# Mutations in a nanobody against a Bacteroidota Cu-Zn superoxide dismutase

The nanobody covers a patch of β-strands and adjoining loops on Cu-Zn superoxide dismutase from Bacteroidota. This surface mixes aromatic side chains, lysines and small polar residues with accessible backbone.

Target sequence: MAMAQHAEARFAGTTADTTVDGSAIFDVTNGKVTMKLDITVPKRAGKTVAVHFHQHGDCGNKGEMAHGHWNPTNKDHGKWGSSSFHSGDIGNIALDKDGKGTFSVETDLWTLGGDTTTNILGKSIIVHSGVDDYKTQPTGNSGSRIGCAVINKQ

Starting nanobody: QVQLQESGGGSVQAGGSLRLSCVASGSFSRVFEWDWYRQAPGKQRELVAGILDGGITFYGDFVKGRFTISRDNAKNTVYLQMDSLKPEDTAVYYCAALVRGRDGTQRWYWGHGTQVTVSS

In silico complex, binder last:
């Protein structure tokens, strides 16, 4: 059982004309995983973008190779922290006037290694062009995939 | 530190109205999104409504136009106007907010809930 203490996902845009930069950094403390997400999306400055974990760590074909949301508990998409949401349903992240957004969450839903129902290594993180409505299945009507990163152990 | 506090719950007869409020206090620079959720005994928590910084709103399917979410950014407060209440609306109502702290990092916070009881 190979358990990591740190992981990182580095973002790139899904097309040549879309810039999405930054990273998600994961650390384990007291049996929980903390994600610190730091993204820059200049074309969405002053707006909100949705962020979700996806099943496959493959950013190819404009992010389509990531397939659907990572859904290890077989629940509907929803708002993080409600009674029904995917384990990677990060949701809406606001961007400042320079297109920068910083977000943090700590959870016991994730591990860095181990059981497939919690292991986030090898999953992808998708930044969407629009907002998550927290109810439309399966993605919250979040729009196109504009940024992608793969979660790798460090 | 950010705290959310709901108020405005209470008891009302079917067909009546209530207005819920939730205020954010503590150390933060901005609230980007407000949501209301509810949880009835023996039921799962469910989305009631949400409102984004730019004013875009969304509602759970069961609302069917009976509730209206609004916000007052100057007061760091979200409201839920609940009209045409039914016994099925009996639940604890929770607010949640996406809040940027003084360190620049956004986090989700949840309130403690306020009880709404609708009698037939």
């Amino acid at each position: 059982m190979a358990m990591a203490q740190h992981a990182e996902a580095r973002f790139a845009g899904t097309t040549a004309d879309t810039t999405v930069d930054g990273s998600a950094i994961f650390d384990v403390t007291n049996g929980k995983v903390t994600m610190k997400l730091d993204i820059t999306v200049p074309k969405r400055a002053g707006k909100t973008v949705a962020v979700h974990f996806h099943q496959h760590g493959d950013c190819g074909n404009k992010g389509e190779m990531a397939h659907g949301h990572w859904n290890p508990t077989n629940k509907d998409h929803g708002k993080w922290g409600s009674s029904s949401f995917h384990s990677g349903d990060i949701g809406n992240i606001a961007l400042d006037k320079d297109g920068k957004g910083t977000f943090s969450v700590e959870t016991d839903l994730w591990t860095l290694g181990g059981d497939t129902t919690t292991n986030i290594l090898g999953k992808s993180i998708i930044v969407h062009s629009g907002v998550d409505d927290y109810k439309t299945q399966p993605t919250g009507n979040s729009g196109s995939r504009i940024g992608c990163a793969v979660i790798n152990k460090q | 530190q950010v705290q959310l506090q709901e108020s405005g719950g209470g008891s009302v007869q079917a067909g009546g109205s209530l207005r819920l409020s939730c205020v954010a206090s503590g150390s933060f620079s901005r609230v980007f999104e407000w949501d209301w959720y509810r949880q009835a005994p023996g039921k799962q928590r469910e989305l009631v409504a949400g409102i984004l910084d730019g004013g875009i709103t969304f509602y759970g399917d069961f609302v069917k136009g009976r509730f209206t979410i609004s916000r007052d950014n100057a007061k760091n407060t979200v409201y839920l106007q609940m009209d045409s209440l039914k016994p099925e609306d009996t639940a604890v109502y929770y607010c949640a907010a996406l809040v940027r702290g003084r360190d620049g990092t956004q986090r989700w916070y949840w309130g403690h809930g306020t009880q709404v009881t609708v009698s037939s």

All structures and effects on binding described here are computed, not measured. Residues are numbered sequentially along each chain, without an antibody numbering scheme.

In the starting design, the binder's CDR3 lies along the target strand T102–S104, with binder L98, Q106 and W108 gathered around target F103. In CDR1, E33 hydrogen-bonds to target N92 and Y134, and D35 pairs with target K79. CDR2 and the framework reach the target loops around S83 and K135.

## D35E

Predicted affinity for the D35E variant drops sharply. Binder D35 forms a salt bridge with target K79, whereas with glutamate the nanobody cannot be placed reliably. The mutation keeps the charge and adds one methylene group, which suggests that a negative charge near this lysine is not sufficient.

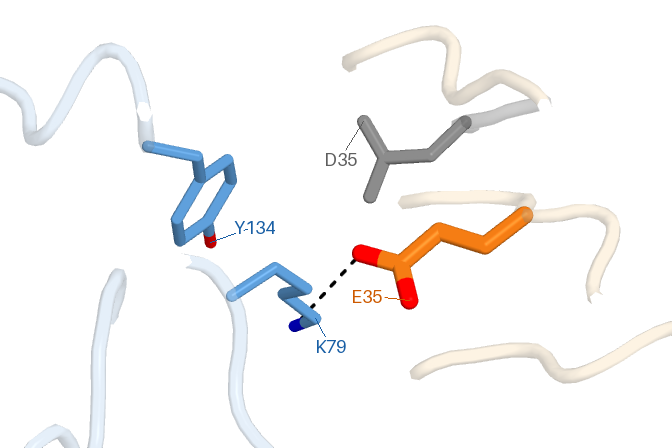
Binder D35E near target K79 and Y134, with the old side chain in gray, the new one in orange and target residues in blue. Throughout, dashed lines are the polar contacts of just the one model drawn; the text follows the consensus of the predictions, so the two can differ.

## E33P and D35E

As far as modelled binding goes, E33P with D35E is highly detrimental. Binder E33 normally hydrogen-bonds to target N92 and Y134, and this variant has no dependable bound structure. Proline cannot supply those side-chain bonds, but D35E is already damaging alone, so the cost of proline cannot be separated.

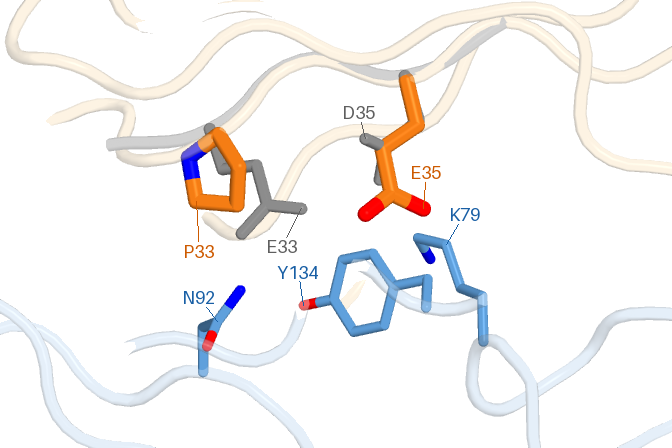
Binder E33P and D35E, laid onto the earlier design's pose, with target K79, N92 and Y134.

## R107H

Relative to the best design so far, R107H is predicted to bind far worse. The CDR3 arginine only grazes target S104, yet the shorter, mostly neutral histidine leaves the position of the whole binder uncertain. So slight a contact does not explain the loss.

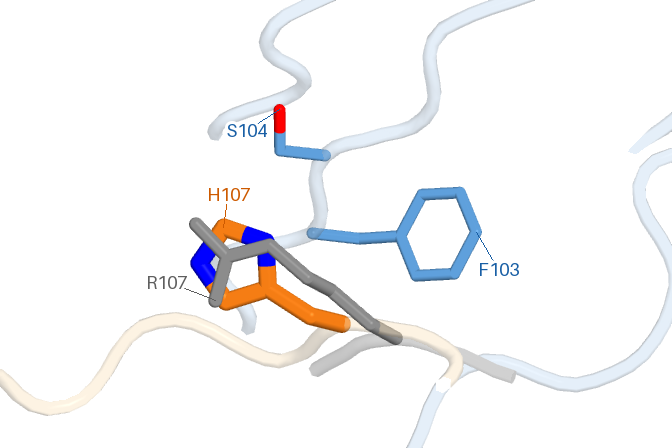
Binder R107H beside target F103 and S104.

## R107Y

In this model, R107Y appears to leave the binder neither better nor worse at binding the target. Tyrosine rests against target S104 more fully than arginine does, without evident benefit. The positive charge thus seems dispensable here, but the mutation is not carried forward.

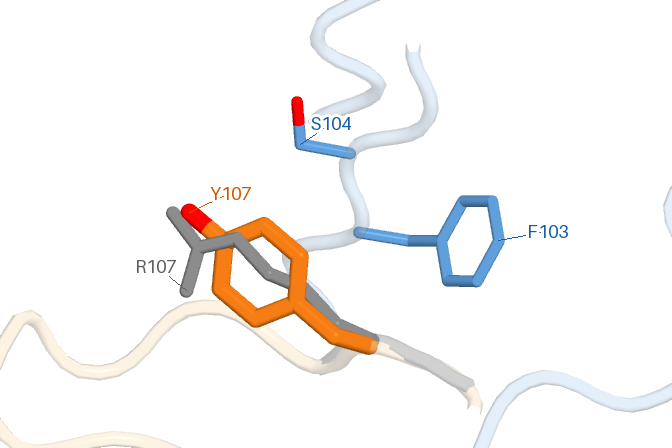
Binder R107Y beside target F103 and S104.

## L98Y

The computed verdict on L98Y is much weaker binding. Binder L98, in CDR3, makes a hydrophobic contact with target F103, and the tyrosine variant finds no convincing placement. A larger, rigid ring bearing a hydroxyl may fit poorly where binder Q106 and W108 also meet that phenylalanine.

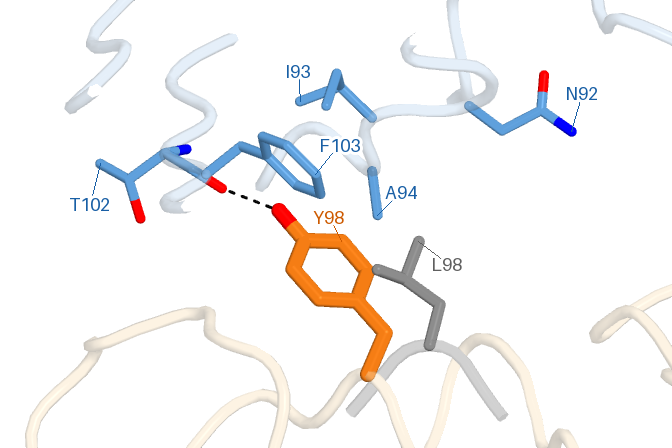
Binder L98Y with target N92, I93, A94, T102 and F103.

## A96P

Predicted affinity goes down with A96P. Neither residue, at the base of the binder's CDR3, touches the target consistently, so the effect is probably indirect. Proline restricts the backbone and lacks an amide hydrogen, which could disturb the strand leading into the loop.

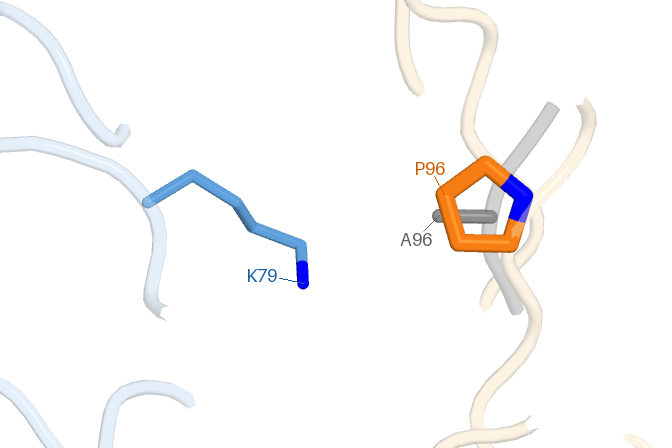
Binder A96P shown with target K79.

## L98W

For binding to the target, L98W is predicted to be strongly detrimental. The contact between leucine and target F103 again gives way to an ill-defined complex. Tryptophan is largely hydrophobic, so its result alongside that of tyrosine points to shape as the likelier constraint.

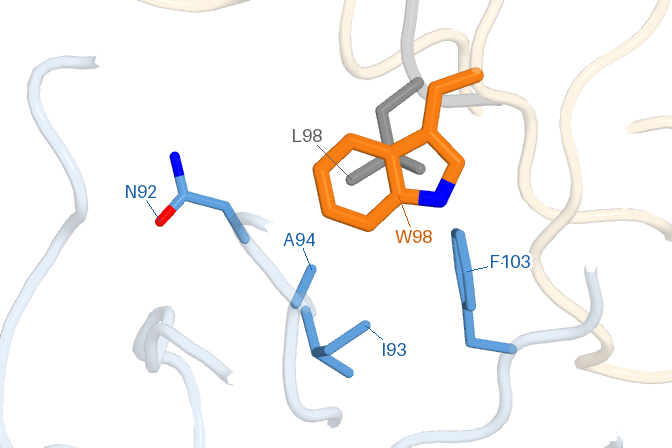
Binder L98W with target N92, I93, A94 and F103.

## R100Y

Compared with the best design so far, still the starting sequence, R100Y is expected to bind much more weakly. Binder R100, in CDR3, only brushes target D96, and no reliable complex emerges with tyrosine. Loss of a loose attraction to the aspartate or a change in loop shape could contribute, but the contacts do not settle the cause.

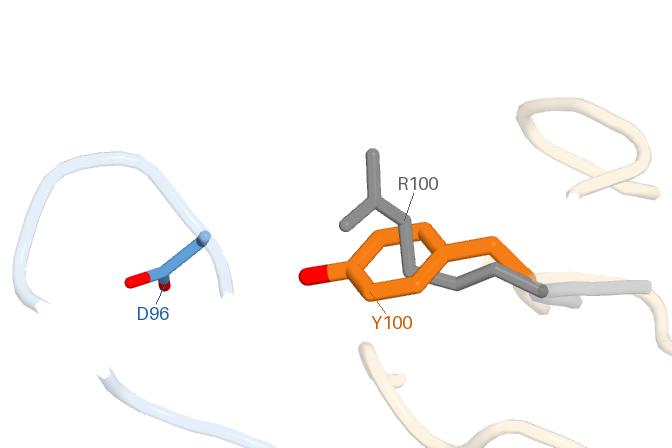
Binder R100Y near target D96.

## D35N

In the model, D35N appears to make the nanobody better at binding. The salt bridge to target K79 disappears, and asparagine makes only glancing contact with target K79 and Y134. The gain therefore has no obvious source in new contacts. One possibility is that stripping water from a carboxylate costs more here than the salt bridge repays, which would also fit the glutamate result. D35N is carried forward.

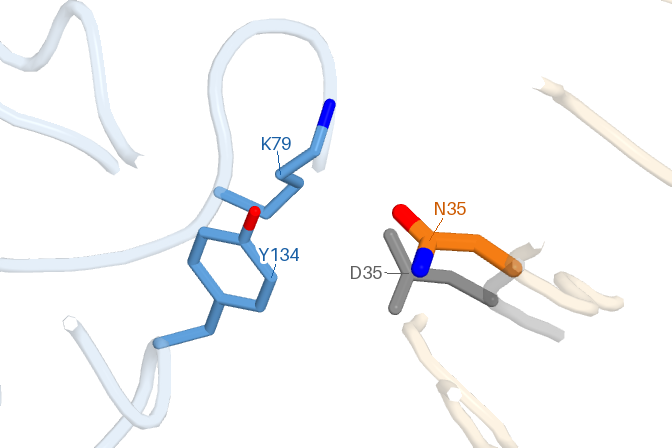
Binder D35N near target K79 and Y134.

## F58H and T105A

The verdict on F58H with T105A is greatly worsened predicted binding. Beforehand, binder F58 in CDR2 lies against the target loop V131–Y134, while binder T105 in CDR3 meets target K36 and T102–S104. Afterwards the nanobody sits differently, with H58 making no lasting contact and A105 just reaching target N152. Both mutations shrink side chains that pack against the target, and either or both could be responsible.

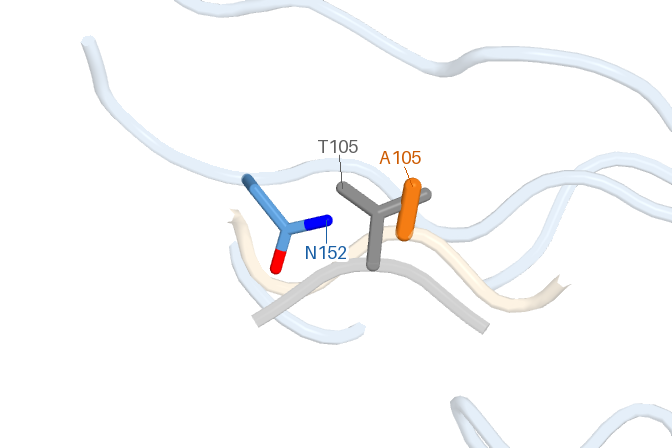
Binder T105A near target N152, with the old binder laid onto the new pose.

## R107Q

Predicted affinity for the R107Q variant falls. Glutamine skims target S104 much as arginine does, so the contacts offer no explanation. Loss of charge alone is also an unlikely cause, since neutral tyrosine is tolerated in the starting design.

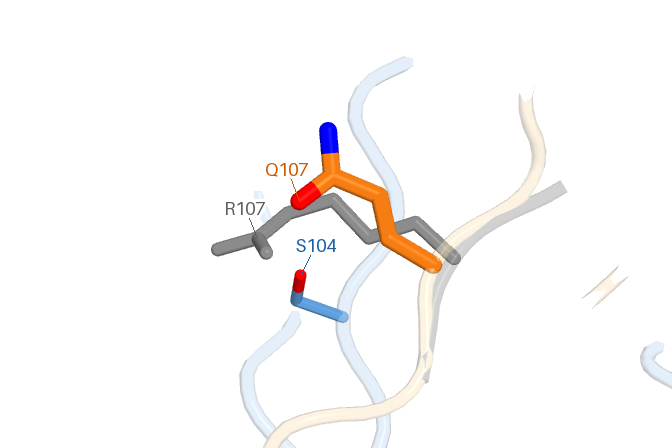
Binder R107Q beside target S104.

## Y59G

As far as computed binding goes, Y59G is beneficial. Binder Y59, in CDR2, hydrogen-bonds through its backbone to target K135, which glycine scarcely touches. Elsewhere, binder E33 gains a hydrogen bond to target N92, and binder N35 gains one to target K79. The backbone of binder R45 switches its bond from the backbone of target S83 to the side chain. Removing the ring or freeing the backbone may let the interface settle more favorably. Y59G joins D35N in the best design so far.

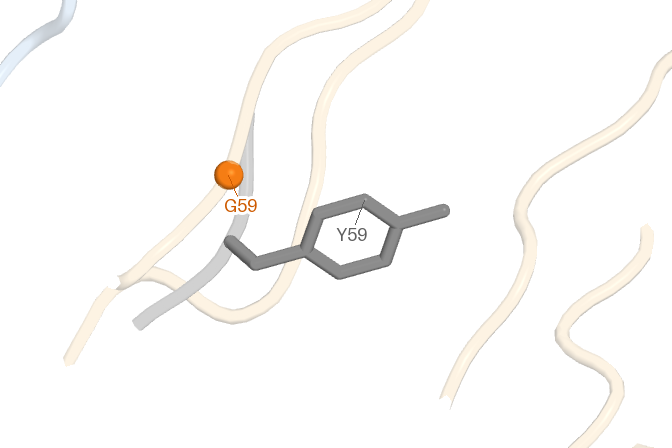
Binder Y59G, with no target residue close enough to be drawn.

## F32L and R107D

Against the best design so far, the F32L and R107D variant is predicted to bind far worse. Leucine preserves the contact that F32, in CDR1, makes with target A94. Binder R107 now rests on target S104, but aspartate hardly reaches it, and the hydrogen bond from binder N35 to target K79 is lost. The sensitivity of position 107 makes the charge reversal a plausible cause, although neither mutation is tested alone.

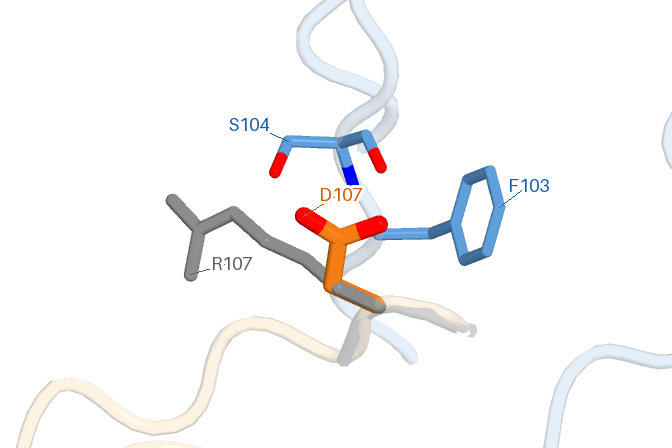
Binder R107D beside target F103 and S104.

## E33T

In this model, E33T appears to leave the binder much worse at binding the target. Binder E33 hydrogen-bonds to target N92 and Y134 and lies against the tyrosine, while the threonine variant has no trustworthy bound arrangement. A short, neutral, branched side chain probably cannot link the strand and loop as glutamate does.

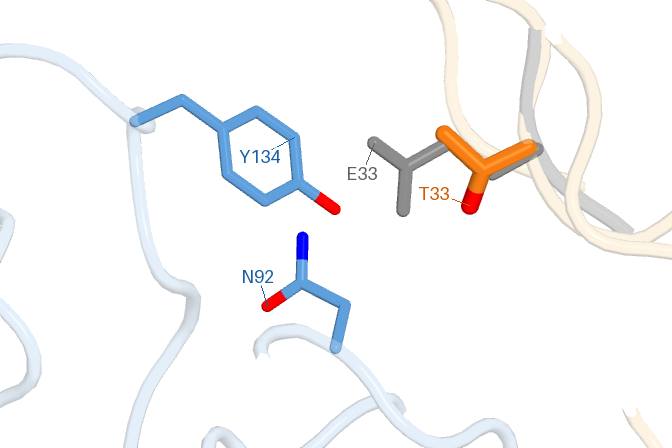
Binder E33T, laid onto the earlier design's pose, with target N92 and Y134.

## N35Y and T105V

The modelled verdict on N35Y with T105V is improved binding. At binder position 35, a hydrogen bond to target K79 and contact with target Y134 give way to tyrosine packing against K79. An aromatic ring can suit the long aliphatic stem of lysine. Valine, similar in shape to threonine but nonpolar, retains the contacts with target T102, F103 and S104.

Nearby, binder Y37 leaves target K79, hydrogen-bonds to the backbone of target W80 and packs against G81. Binder E33 now also packs against target N92. The bond from binder R45 to the target S83 side chain is lost, as is contact between binder L52 and target V131. The gain cannot be assigned to either mutation alone, and both are carried forward.

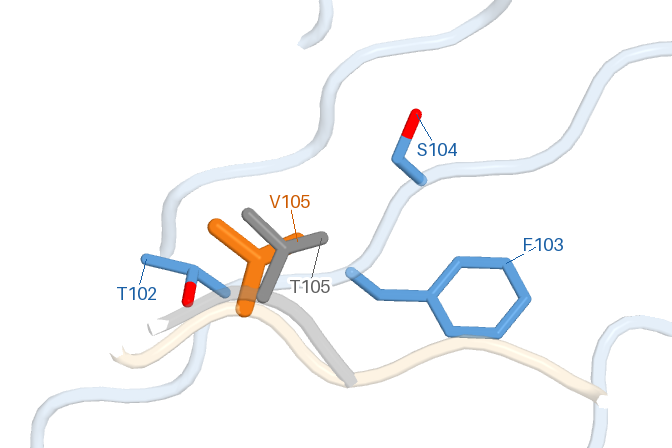
Binder T105V along target T102, F103 and S104.

## L98V

Predicted affinity drops steeply with L98V. Whereas leucine sits against target F103, valine meets target A12 in a different binding arrangement. Valine may be too short to hold the original contact. With the aromatic variants, this suggests a site closely matched to leucine.

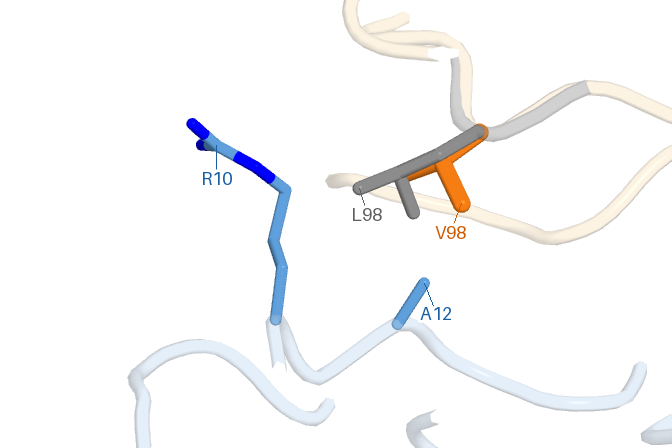
Binder L98V near target R10 and A12, with the old binder laid onto the new pose.

## D35Y, Y59G and T105V together

The best design overall carries D35Y (reached through D35N), Y59G and T105V. It is predicted to bind far better than the starting nanobody, and its interface is modelled with confidence.

Final nanobody: QVQLQESGGGSVQAGGSLRLSCVASGSFSRVFEWYWYRQAPGKQRELVAGILDGGITFGGDFVKGRFTISRDNAKNTVYLQMDSLKPEDTAVYYCAALVRGRDGVQRWYWGHGTQVTVSS

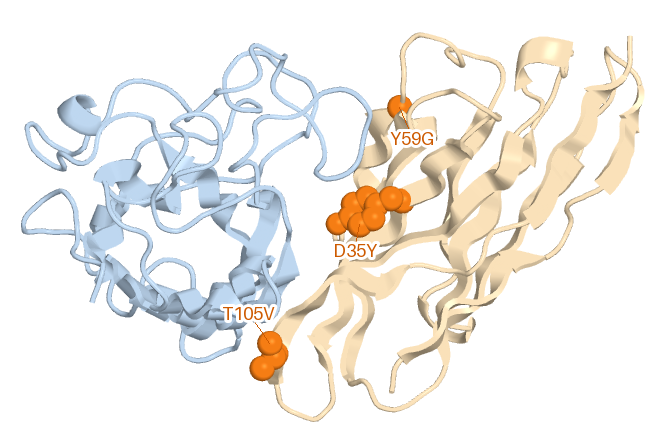
The whole final complex, with the target in pale blue, the binder in pale orange and side chains that differ from the start as orange spheres.

The predictions favor a CDR3 fitted closely around target F103. Binder position 98 prefers leucine, Q106 pairs with the backbone of target T102 and S104, and W108 packs against target W80, I90, F103 and V105. A small branched side chain at binder position 105 suits the strand. Q106 and W108 are never varied, so their importance is inferred from contacts.

At the loops, the predictions favor glutamate at binder position 33, linking target N92 and Y134, and a neutral residue at 35 facing target K79, either asparagine or, alongside T105V, tyrosine. Binder L52 and F58 provide hydrophobic cover for target Y134, and glycine is preferred to tyrosine at 59. From the framework, Y37 and R45 hydrogen-bond to the backbone of the target loop W80–S83, and D61 forms a salt bridge with target K135.

The predictions argue against an acid at binder position 35, threonine at 33, proline at 96, large aromatics or valine at 98, and tyrosine at 100. Position 107 is best left as arginine or tyrosine, since even lightly engaged CDR3 residues can be costly to replace.